Student: The target is the JmjC domain of the demethylase and hydroxylase NO66 from Drosophila willistoni: CSIRILNPSTYLPGLRTMCSLMQEFFHCLVGANVYLTPPNSQGFAPHFDDIEAFVLQVEGRKRWRLYMPLQPSDVLARESSGNYTPDQLGEPIFDEVLKPGDVLYFPRGTVHQAITEKKHHSLHITLSVYQQQAYANLLEKLMPMV

The starting antibody Fv is: VH: QVQLQESGPGLVKPSETLSLTCTVSGFSINIYAWHWVRQAPGKGLEWLGVIIRGREPRYNTPFTSRLTISVDTSKNQFSLKLSSVTAADTAVYYCARGQTSYATHWGQGTLVTVSS VL: EIVLTQSPDFQSVTPKEKVTITCRASQSIYDNLHWYQQKPDQSPKLLIKHASELASGIPSRFSGSGSGTDFTLTINSLEAEDAATYYCQQSFSRPLTFGQGTKLEIK

Folding the sequences together gives this model.
Amino acid sequence: CSIRILNPSTYLPGLRTMCSLMQEFFHCLVGANVYLTPPNSQGFAPHFDDIEAFVLQVEGRKRWRLYMPLQPSDVLARESSGNYTPDQLGEPIFDEVLKPGDVLYFPRGTVHQAITEKKHHSLHITLSVYQQQAYANLLEKLMPMV
Amino acid sequence: QVQLQESGPGLVKPSETLSLTCTVSGFSINIYAWHWVRQAPGKGLEWLGVIIRGREPRYNTPFTSRLTISVDTSKNQFSLKLSSVTAADTAVYYCARGQTSYATHWGQGTLVTVSS
Amino acid sequence: EIVLTQSPDFQSVTPKEKVTITCRASQSIYDNLHWYQQKPDQSPKLLIKHASELASGIPSRFSGSGSGTDFTLTINSLEAEDAATYYCQQSFSRPLTFGQGTKLEIK
């Protein structure tokens, strides 16, 4: 199993600064999670989320697969998916091993899966950008009932 | 369906530049990684380089001074230029699509002969 | 650069037999080893990716195993159409390199 550290910016001033700068650039909330994956551990099932993601590989290596959204409505999704089975997915549009210093970005609605490489640990940081969701939520609260 | 087709002159004189184009149909060149691989007659496969849209191409070490790989997104094509060729550059040249790690779709290949 | 050495260079085989081809890397490449099939006068075709993962559309009689430096491609019940040259390829580090090839012929 992977270990997830929530809100690491509380104890990592450099990460907090990065999140603050990204928030100024994107004009929306940016969150961070740290993931530590031991060697030969299972990954998560493929799914998509309703937030933008930047994966920062810090230590070790990890294989990532990305797939096109299965339906047009999943493009830039506003809600997360459930888990997919392998036979629901076609050829991946991205299937690469991330090494320290690599950055992977995918927009919300992108089906993704991280797979542990045998005999390698992995430490990565995921920066979540709430850009579209924040704007949509604000607009929904400001629109009057007709 | 994704299809790749190599095109270019089949005969190139020594010291000149070998120039090939891979025309991609059925899919946008803006996704995946795009490779050039060659095979001298009767020999094995040799990776030449790879390009991803928006990133610098990567070349096999002995070719870094003579090889240029580029993308023309308006024509959905990518190309290879190999300068200062010799008879050792005679080979079947393949373009291919895949990931940076492996290739899943290959063109049919085109023989380029370097001869006076 | 990482050298891949295949064995054997050539093998004449009988249909329905089990065939084993090996690939040895000059250093550990973990599971970053892929296998291709090339029939005469044809382009290479991906068979196995990441040592053991069967590529889309490839018959289940093909399988791959190994990690580190030693890898094996197995054809469990050889068909006549499997007469081809087989190449291993590593992606652990650039440049990407191929083995020298193993040619299978039908007896």
């Amino acid at each position: 199993c992977s270990i997830r550290i929530l809100n690491p910016s509380t104890y990592l001033p450099g990460l907090r600064t990065m999140c603050s700068l990204m928030q100024e650039f994107f004009h929306c909330l940016v969150g961070a999670n740290v993931y530590l994956t031991p060697p030969n551990s299972q990954g998560f099932a493929p799914h998509f989320d309703d937030i933008e993601a930047f994966v920062l590989q810090v230590e070790g290596r990890k294989r990532w697969r990305l797939y096109m959204p299965l339906q047009p409505s999943d493009v830039l999704a506003r809600e997360s998916s459930g888990n997919y089975t392998p036979d629901q997915l076609g050829e991946p549009i991205f299937d690469e091993v991330l090494k320290p210093g690599d950055v992977l970005y995918f927009p919300r609605g992108t089906v993704h899966q991280a797979i542990t490489e045998k005999k390698h640990h992995s430490l990565h940081i995921t920066l979540s950008v709430y850009q579209q969701q924040a704007y949509a939520n604000l607009l929904e609260k400001l629109m009057p009932m007709v | 369906q994704v299809q790749l087709q190599e095109s270019g002159p089949g005969l190139v004189k020594p010291s000149e530049t070998l120039s090939l184009t891979c025309t991609v149909s059925g899919f946008s060149i803006n996704i995946y990684a795009w490779h050039w691989v060659r095979q001298a007659p009767g020999k094995g496969l040799e990776w030449l380089g790879v390009i991803i849209r928006g990133r610098e191409p990567r070349y096999n070490t002995p070719f870094t001074s003579r090889l240029t790989i580029s993308v023309d997104t308006s024509k959905n094509q990518f190309s290879l230029k190999l300068s200062s060729v010799t008879a050792a550059d005679t080979a079947v040249y393949y373009c291919a699509r895949g990931q940076t790690s492996y290739a899943t779709h290959w063109g049919q290949g085109t023989l380029v002969t370097v001869s006076s | 650069e990482i050298v891949l050495t295949q064995s054997p260079d050539f093998q004449s085989v009988t249909p329905k037999e089990k065939v084993t081809i090996t690939c040895r890397a000059s250093q550990s490449i973990y599971d970053n080893l892929h296998w291709y099939q090339q029939k005469p006068d044809q382009s290479p075709k991906l068979l196995i990716k990441h040592a053991s993962e069967l590529a889309s559309g490839i018959p289940s009689r093909f399988s791959g195993s190994g990690s580190g430096t030693d890898f094996t491609l197995t054809i469990n019940s050889l068909e006549a159409e499997d007469a081809a040259t087989y190449y291993c390829q590593q992606s652990f580090s650039r440049p990407l390199t191929f083995g020298q090839g193993t040619k299978l012929e039908i007896k």

How does it sit?

Tutor: Heavy-chain CDR3 lies along target Glu91 to Glu96, while the light chain faces target Arg61, Arg63, Arg65 and the loop from Glu117 to His120. Numbering is sequential along each chain. All structures and outcomes here are computed predictions, with no binding measured.

Student: Do heavy-chain tyrosine 32 to arginine and glutamine 99 to phenylalanine, with light-chain aspartate 31 to histidine, cost us any binding?

Tutor: Yes, predicted binding falls sharply. Originally, heavy-chain Tyr32 and Gln99 hydrogen-bond to the target backbone, and light-chain Asp31 sits near target Glu117. The mutant has no reliable placement, and no single mutation can be blamed.

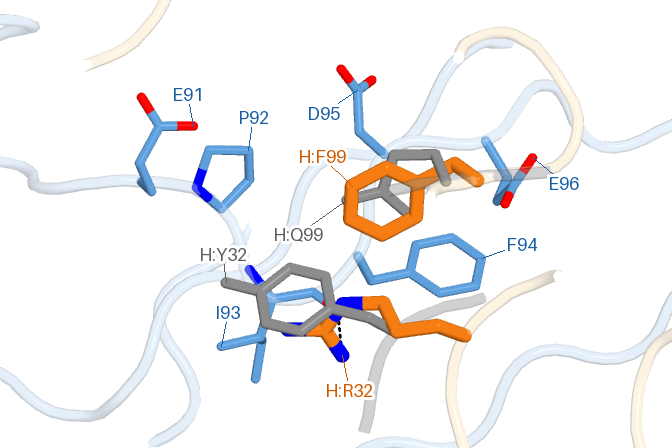
Heavy-chain glutamine 99 to phenylalanine and tyrosine 32 to arginine by target Glu91 to Glu96, with old side chains gray, new ones orange and target residues blue. Dashes in these pictures mark polar contacts in a single prediction; only those that persist from model to model count as bonds in the text.

Student: Would heavy-chain arginine 97 to histidine make a stronger or weaker candidate?

Tutor: Far weaker, the prediction suggests. The arginine forms a salt bridge with target Glu91, which a shorter, mostly uncharged histidine probably cannot replace. No dependable pose emerges.

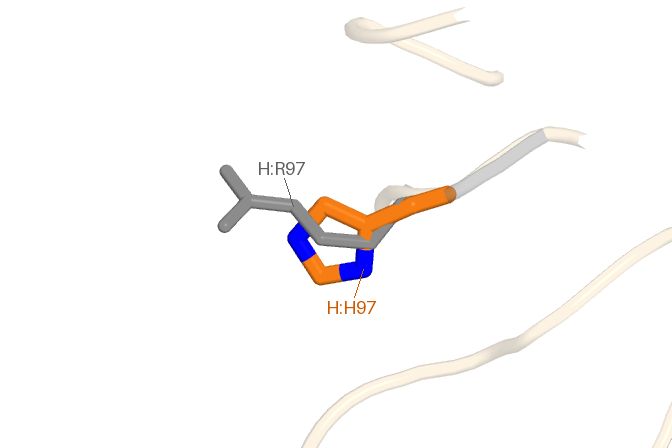
Heavy-chain arginine 97 to histidine, with the old binder overlaid on the new pose and no target residue close enough to draw.

Student: Is light-chain phenylalanine 92 to glutamate neutral for binding?

Tutor: No, it is predicted to help. The ring rests against target Arg61, whereas glutamate forms salt bridges with Arg61 and Lys99, plus a backbone hydrogen bond to Lys99. Charge pairing seems to suit this basic patch, although light-chain hydrogen bonds to target Glu117 and His120 go. This becomes the best design so far.

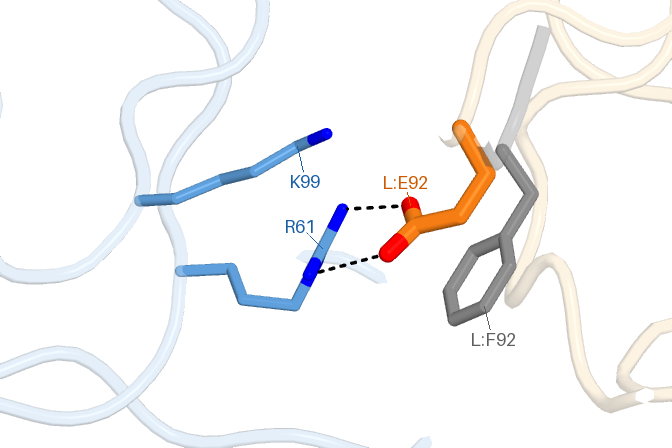
Light-chain phenylalanine 92 to glutamate, by target Arg61 and Lys99.

Student: How would you classify heavy-chain threonine 100 to glutamine: affinity-enhancing, affinity-reducing or neutral?

Tutor: Neutral, as modelled. Threonine hydrogen-bonds to target Glu96, while glutamine only leans against Phe94 and Glu96. Neighbouring contacts rearrange, perhaps compensating. Threonine stays.

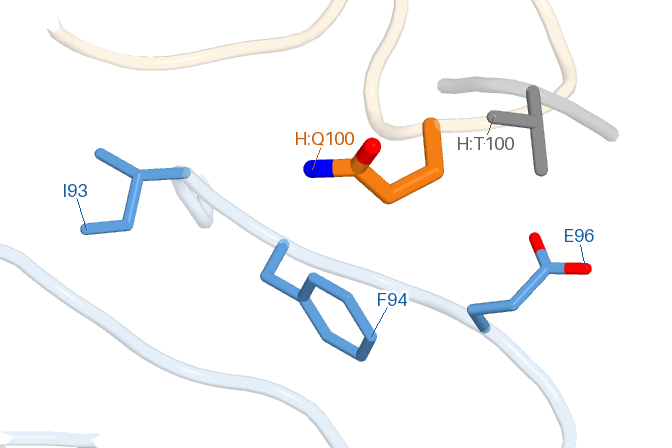
Heavy-chain threonine 100 to glutamine, by target Ile93, Phe94 and Glu96.

Student: Does heavy-chain arginine 58 to glutamate cost anything?

Tutor: No, predicted binding holds. Neither residue keeps steady contact with the target, which may be why reversing the charge matters little. It is not kept.

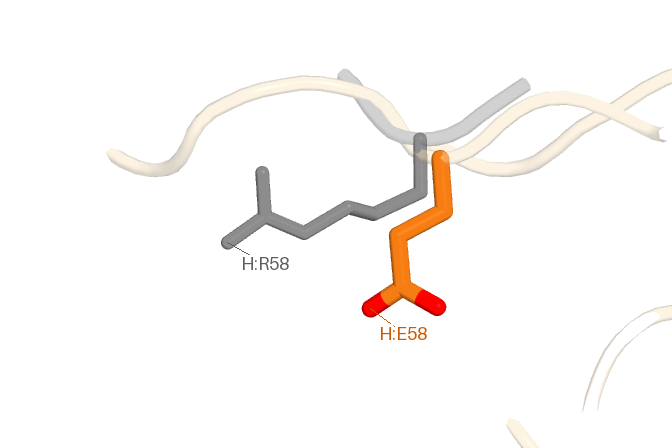
Heavy-chain arginine 58 to glutamate, with no target residue near enough to draw.

Student: Is the light-chain serine 52 to aspartate mutant stronger or weaker?

Tutor: Slightly stronger, by prediction. Serine only grazes target Lys118, whereas aspartate forms a salt bridge with it, plausibly explaining the gain. It joins light-chain Glu92 in the best design so far.

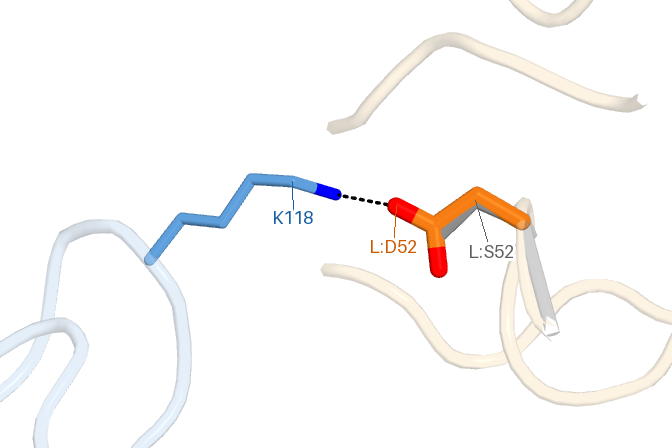
Light-chain serine 52 to aspartate by target Lys118, with the old binder overlaid on the new pose.

Student: Are heavy-chain arginine 55 to glycine and threonine 100 to glutamine, with light-chain aspartate 31 to glutamate, neutral together?

Tutor: Yes, computed binding is about the same. Heavy-chain position 55 has no lasting contact either way, and Gln100 loses the hydrogen bonds to target Glu96. Light-chain Glu31 loses the salt bridge that Asp31 by now makes with target Lys118. New hydrogen bonds from heavy-chain Gln99 may compensate. None is kept.

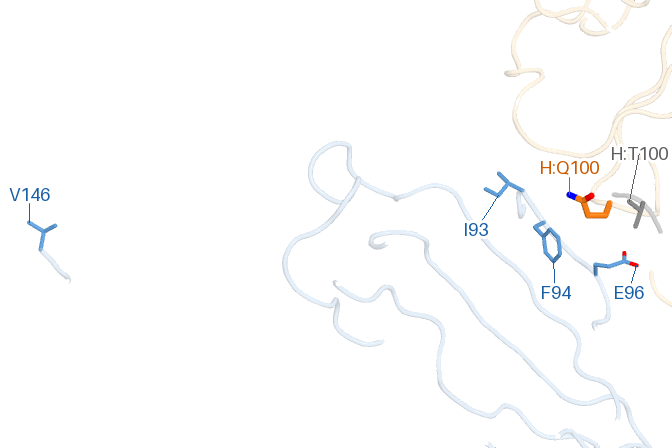
Heavy-chain threonine 100 to glutamine, by target Phe94, Glu96 and Val146.

Student: How would you classify heavy-chain glutamine 99 to arginine?

Tutor: Strongly affinity-reducing, as predicted. Glutamine hydrogen-bonds to the backbone of target Pro92 and Asp95 and nestles against Phe94. The longer, charged arginine probably fits poorly despite the nearby acids, but its pose is too uncertain to tell.

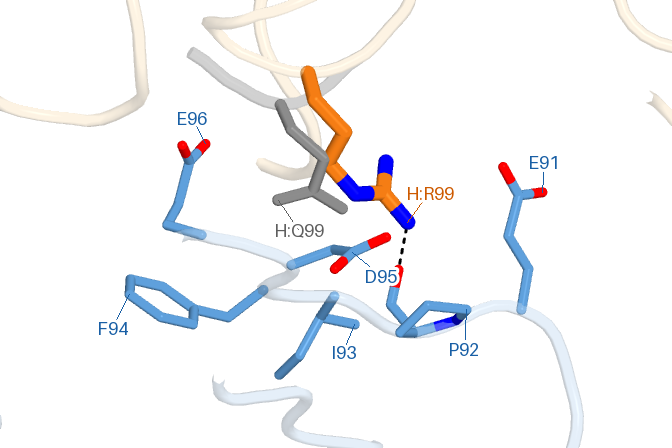
Heavy-chain glutamine 99 to arginine, by target Glu91 to Glu96.

Student: Do light-chain tyrosine 30 to asparagine, aspartate 31 to tyrosine and lysine 49 to arginine cost us binding?

Tutor: Yes, predicted binding drops. Light-chain Asn30 trades ring packing against target Arg61 and His120 for hydrogen bonds to Glu117 and His120. Light-chain positions 31 and 52 lose their salt bridges to target Lys118, and light-chain Arg49 sits near target Arg65 as well as Arg63. Poorer charge matching may be responsible.

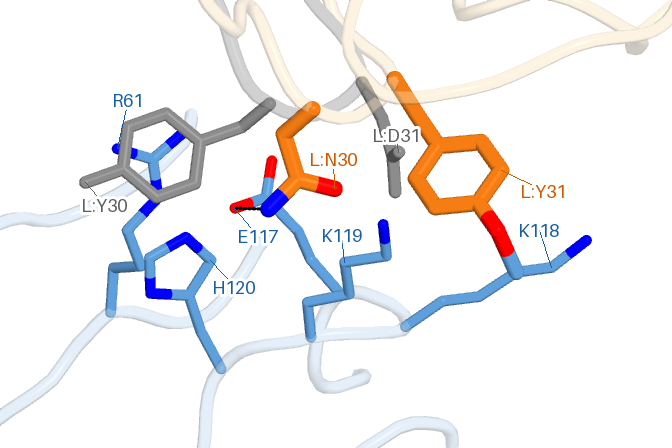
Light-chain tyrosine 30 to asparagine and aspartate 31 to tyrosine, by target Arg61 and Glu117 to His120.

Student: Would heavy-chain threonine 100 to histidine be stronger or weaker?

Tutor: Weaker, in the prediction. Histidine lies against target Phe94 and gives up threonine's contacts with Glu96, apparently a poor exchange.

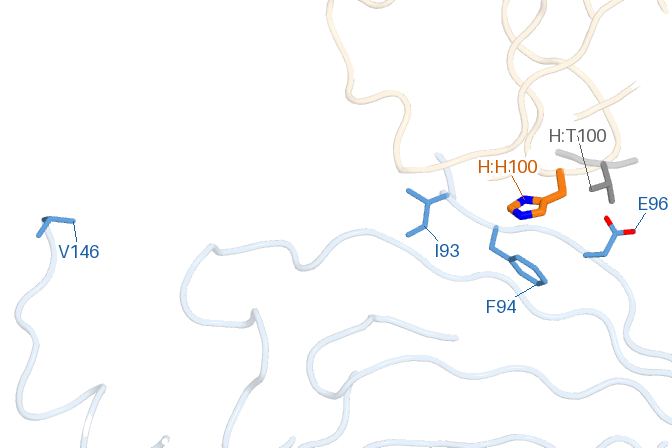
Heavy-chain threonine 100 to histidine, by target Phe94 and Glu96.

Student: Is combining heavy-chain arginine 55 to glycine, glutamine 99 to asparagine and threonine 100 to asparagine neutral?

Tutor: No, it is predicted to be detrimental. Heavy-chain Gly55 makes no steady contact, and Asn100 still bonds to target Glu96. Heavy-chain Asn99 holds target Pro92 but loses Phe94 and Asp95, perhaps for lack of reach. The antibody shifts, and heavy-chain Arg97 loses its salt bridge.

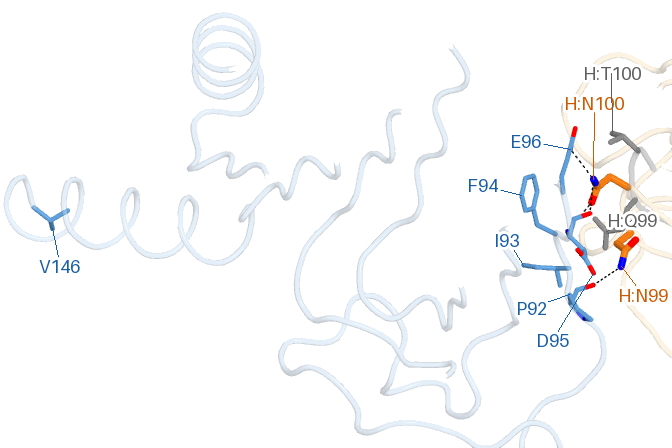
Heavy-chain glutamine 99 and threonine 100, each to asparagine, by target Pro92 to Glu96.

Student: How does heavy-chain threonine 100 to glutamine classify alone, now that light-chain Asp52 is present?

Tutor: Affinity-reducing, as modelled. The hydrogen bonds to target Glu96 go again, and other heavy-chain residues pick up contacts around target Met143. The contacts don't clearly explain why it fares worse here.

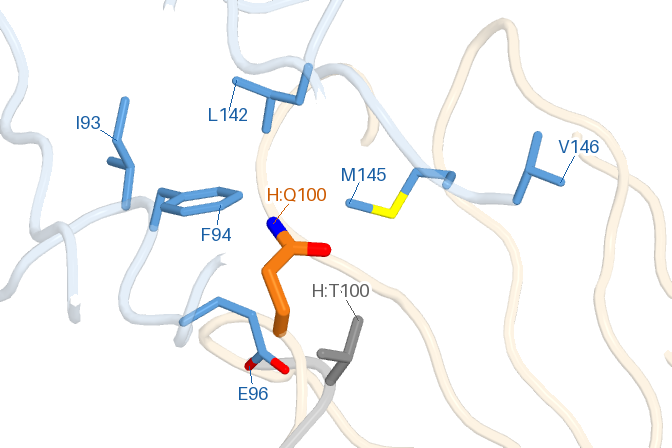
Heavy-chain threonine 100 to glutamine, by target Phe94, Glu96 and Met145.

Student: Does light-chain tyrosine 30 to threonine cost anything?

Tutor: No, expected binding holds. Threonine leaves target Arg61, still touches His120 and hydrogen-bonds to Glu117. That may offset salt bridges lost elsewhere, to target Lys99 and Lys118. Tyrosine stays.

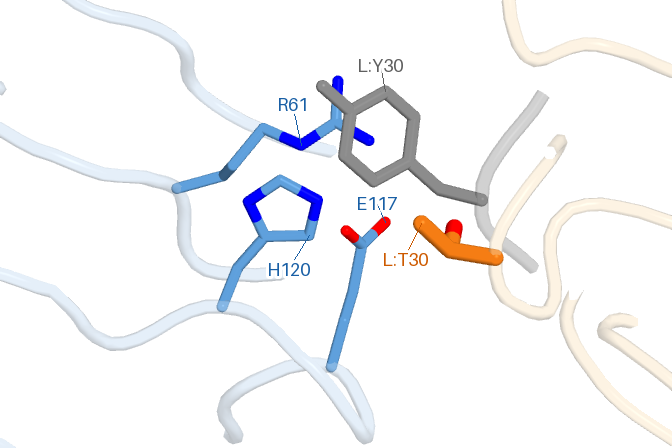
Light-chain tyrosine 30 to threonine, by target Arg61, Glu117 and His120.

Student: Would heavy-chain glutamine 99 to leucine, serine 101 to tyrosine and histidine 105 to arginine make a stronger or weaker candidate?

Tutor: Far weaker, by prediction, with no trustworthy pose. Leucine cannot make glutamine's side-chain hydrogen bonds, and tyrosine may crowd the spot where serine bonds to target Glu96. The histidine only brushes target Glu91. Their effects cannot be separated.

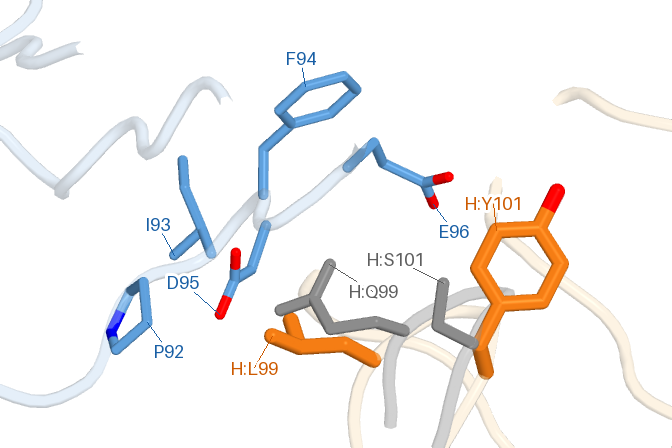
Heavy-chain glutamine 99 to leucine and serine 101 to tyrosine, by target Pro92 to Glu96.

Student: Are light-chain asparagine 32 to threonine, histidine 50 to glutamate and aspartate 52 to glutamine neutral?

Tutor: Yes, neutral as computed. Light-chain position 32 stays marginal, and Glu50 keeps contact with target Arg63 but lies near the like-charged Glu117. Light-chain Gln52 holds target Lys118 by a hydrogen bond in place of a salt bridge. A new bridge from light-chain Lys49 to target Asp95 may compensate. None carries forward.

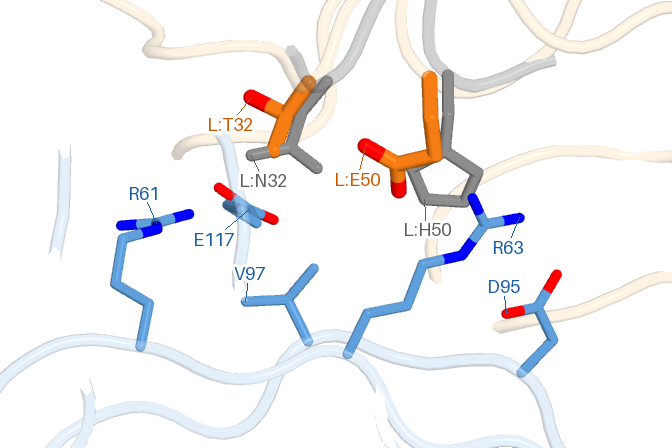
Light-chain histidine 50 to glutamate and asparagine 32 to threonine, by target Arg61, Arg63 and Glu117.

Student: How would you classify heavy-chain threonine 100 to glutamine with light-chain aspartate 31 to glutamate and asparagine 32 to serine?

Tutor: Strongly affinity-enhancing, in the prediction, and all three enter the best design so far. Heavy-chain Gln100 now retains the backbone hydrogen bond to target Glu96. Light-chain Glu31 keeps aspartate's bonds to target Lys118 and adds packing against Glu117. Light-chain Ser32, like asparagine, hardly meets the target. Its smaller size may let its neighbour settle, but no mutant isolates it, and these modest contact changes don't fully explain the gain.

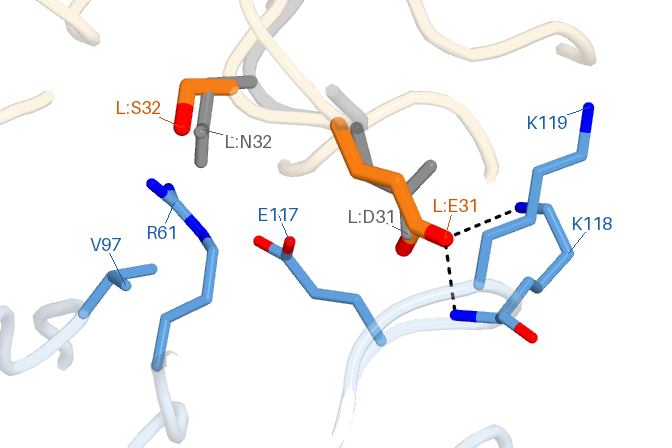
Light-chain aspartate 31 to glutamate and asparagine 32 to serine, by target Arg61, Glu117 and Lys118.

Student: Does heavy-chain histidine 105 to asparagine cost any binding?

Tutor: No cost is predicted. Both residues merely skim target Glu91, so little seems to be at stake. Histidine stays.

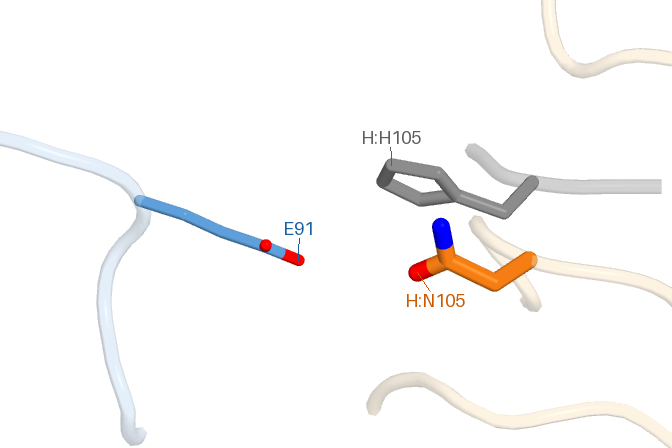
Heavy-chain histidine 105 to asparagine, by target Glu91.

Student: Is the light-chain glutamate 31 to tryptophan mutant stronger or weaker?

Tutor: Far weaker, as modelled. Tryptophan abandons target Lys118 to lie against Arg61, Val97, Glu117 and His120. The antibody shifts, and heavy-chain Tyr32 loses target Glu91 and Pro92, suggesting that bulk here disturbs both chains.

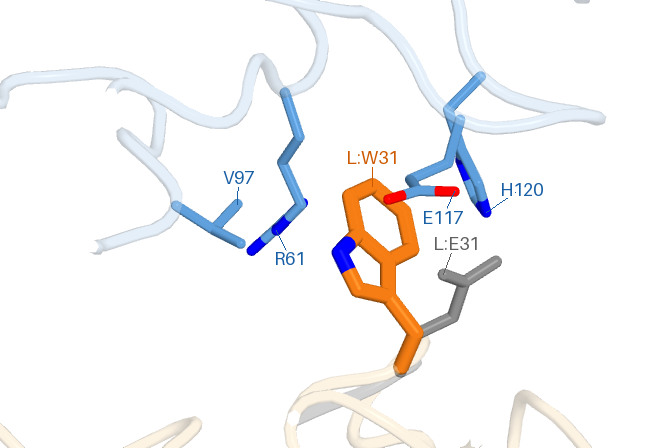
Light-chain glutamate 31 to tryptophan by target Arg61, Val97, Glu117 and His120, with the old binder overlaid on the new pose.

Student: Which design is best overall?

Tutor: The one with heavy-chain Gln100 and light-chain Glu31, Ser32, Asp52 and Glu92. It is predicted to bind far better than the start, with moderate confidence in its interface: VH: QVQLQESGPGLVKPSETLSLTCTVSGFSINIYAWHWVRQAPGKGLEWLGVIIRGREPRYNTPFTSRLTISVDTSKNQFSLKLSSVTAADTAVYYCARGQQSYATHWGQGTLVTVSS VL: EIVLTQSPDFQSVTPKEKVTITCRASQSIYESLHWYQQKPDQSPKLLIKHADELASGIPSRFSGSGSGTDFTLTINSLEAEDAATYYCQQSESRPLTFGQGTKLEIK

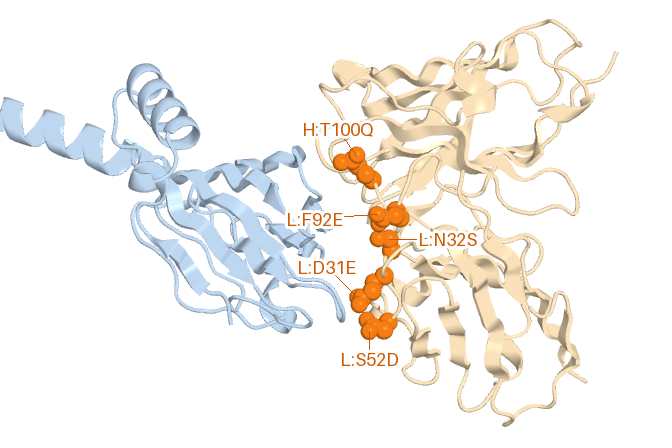
The whole final complex, with the target pale blue, the binder pale orange and side chains that differ from the start as orange spheres.

Student: So what does this target want from a binder?

Tutor: Along target Glu91 to Glu96, the predictions favor well-fitted polar side chains on the heavy chain: Arg97 for the salt bridge, Gln99 and Tyr32 for the target backbone, and the hydroxyls of Ser101, Tyr102 and Thr104 for the acids. Heavy-chain Gln100 is favored only alongside light-chain Glu31 and Ser32.

On the light chain they favor acids: Glu92 facing target Arg61 and Lys99, light-chain Glu31 and Asp52 facing target Lys118, and the unchanged light-chain Glu53 facing target Arg63 and Arg65. They argue against replacing heavy-chain Arg97 or Gln99, against histidine at heavy-chain position 100, and against a bulky aromatic at light-chain position 31.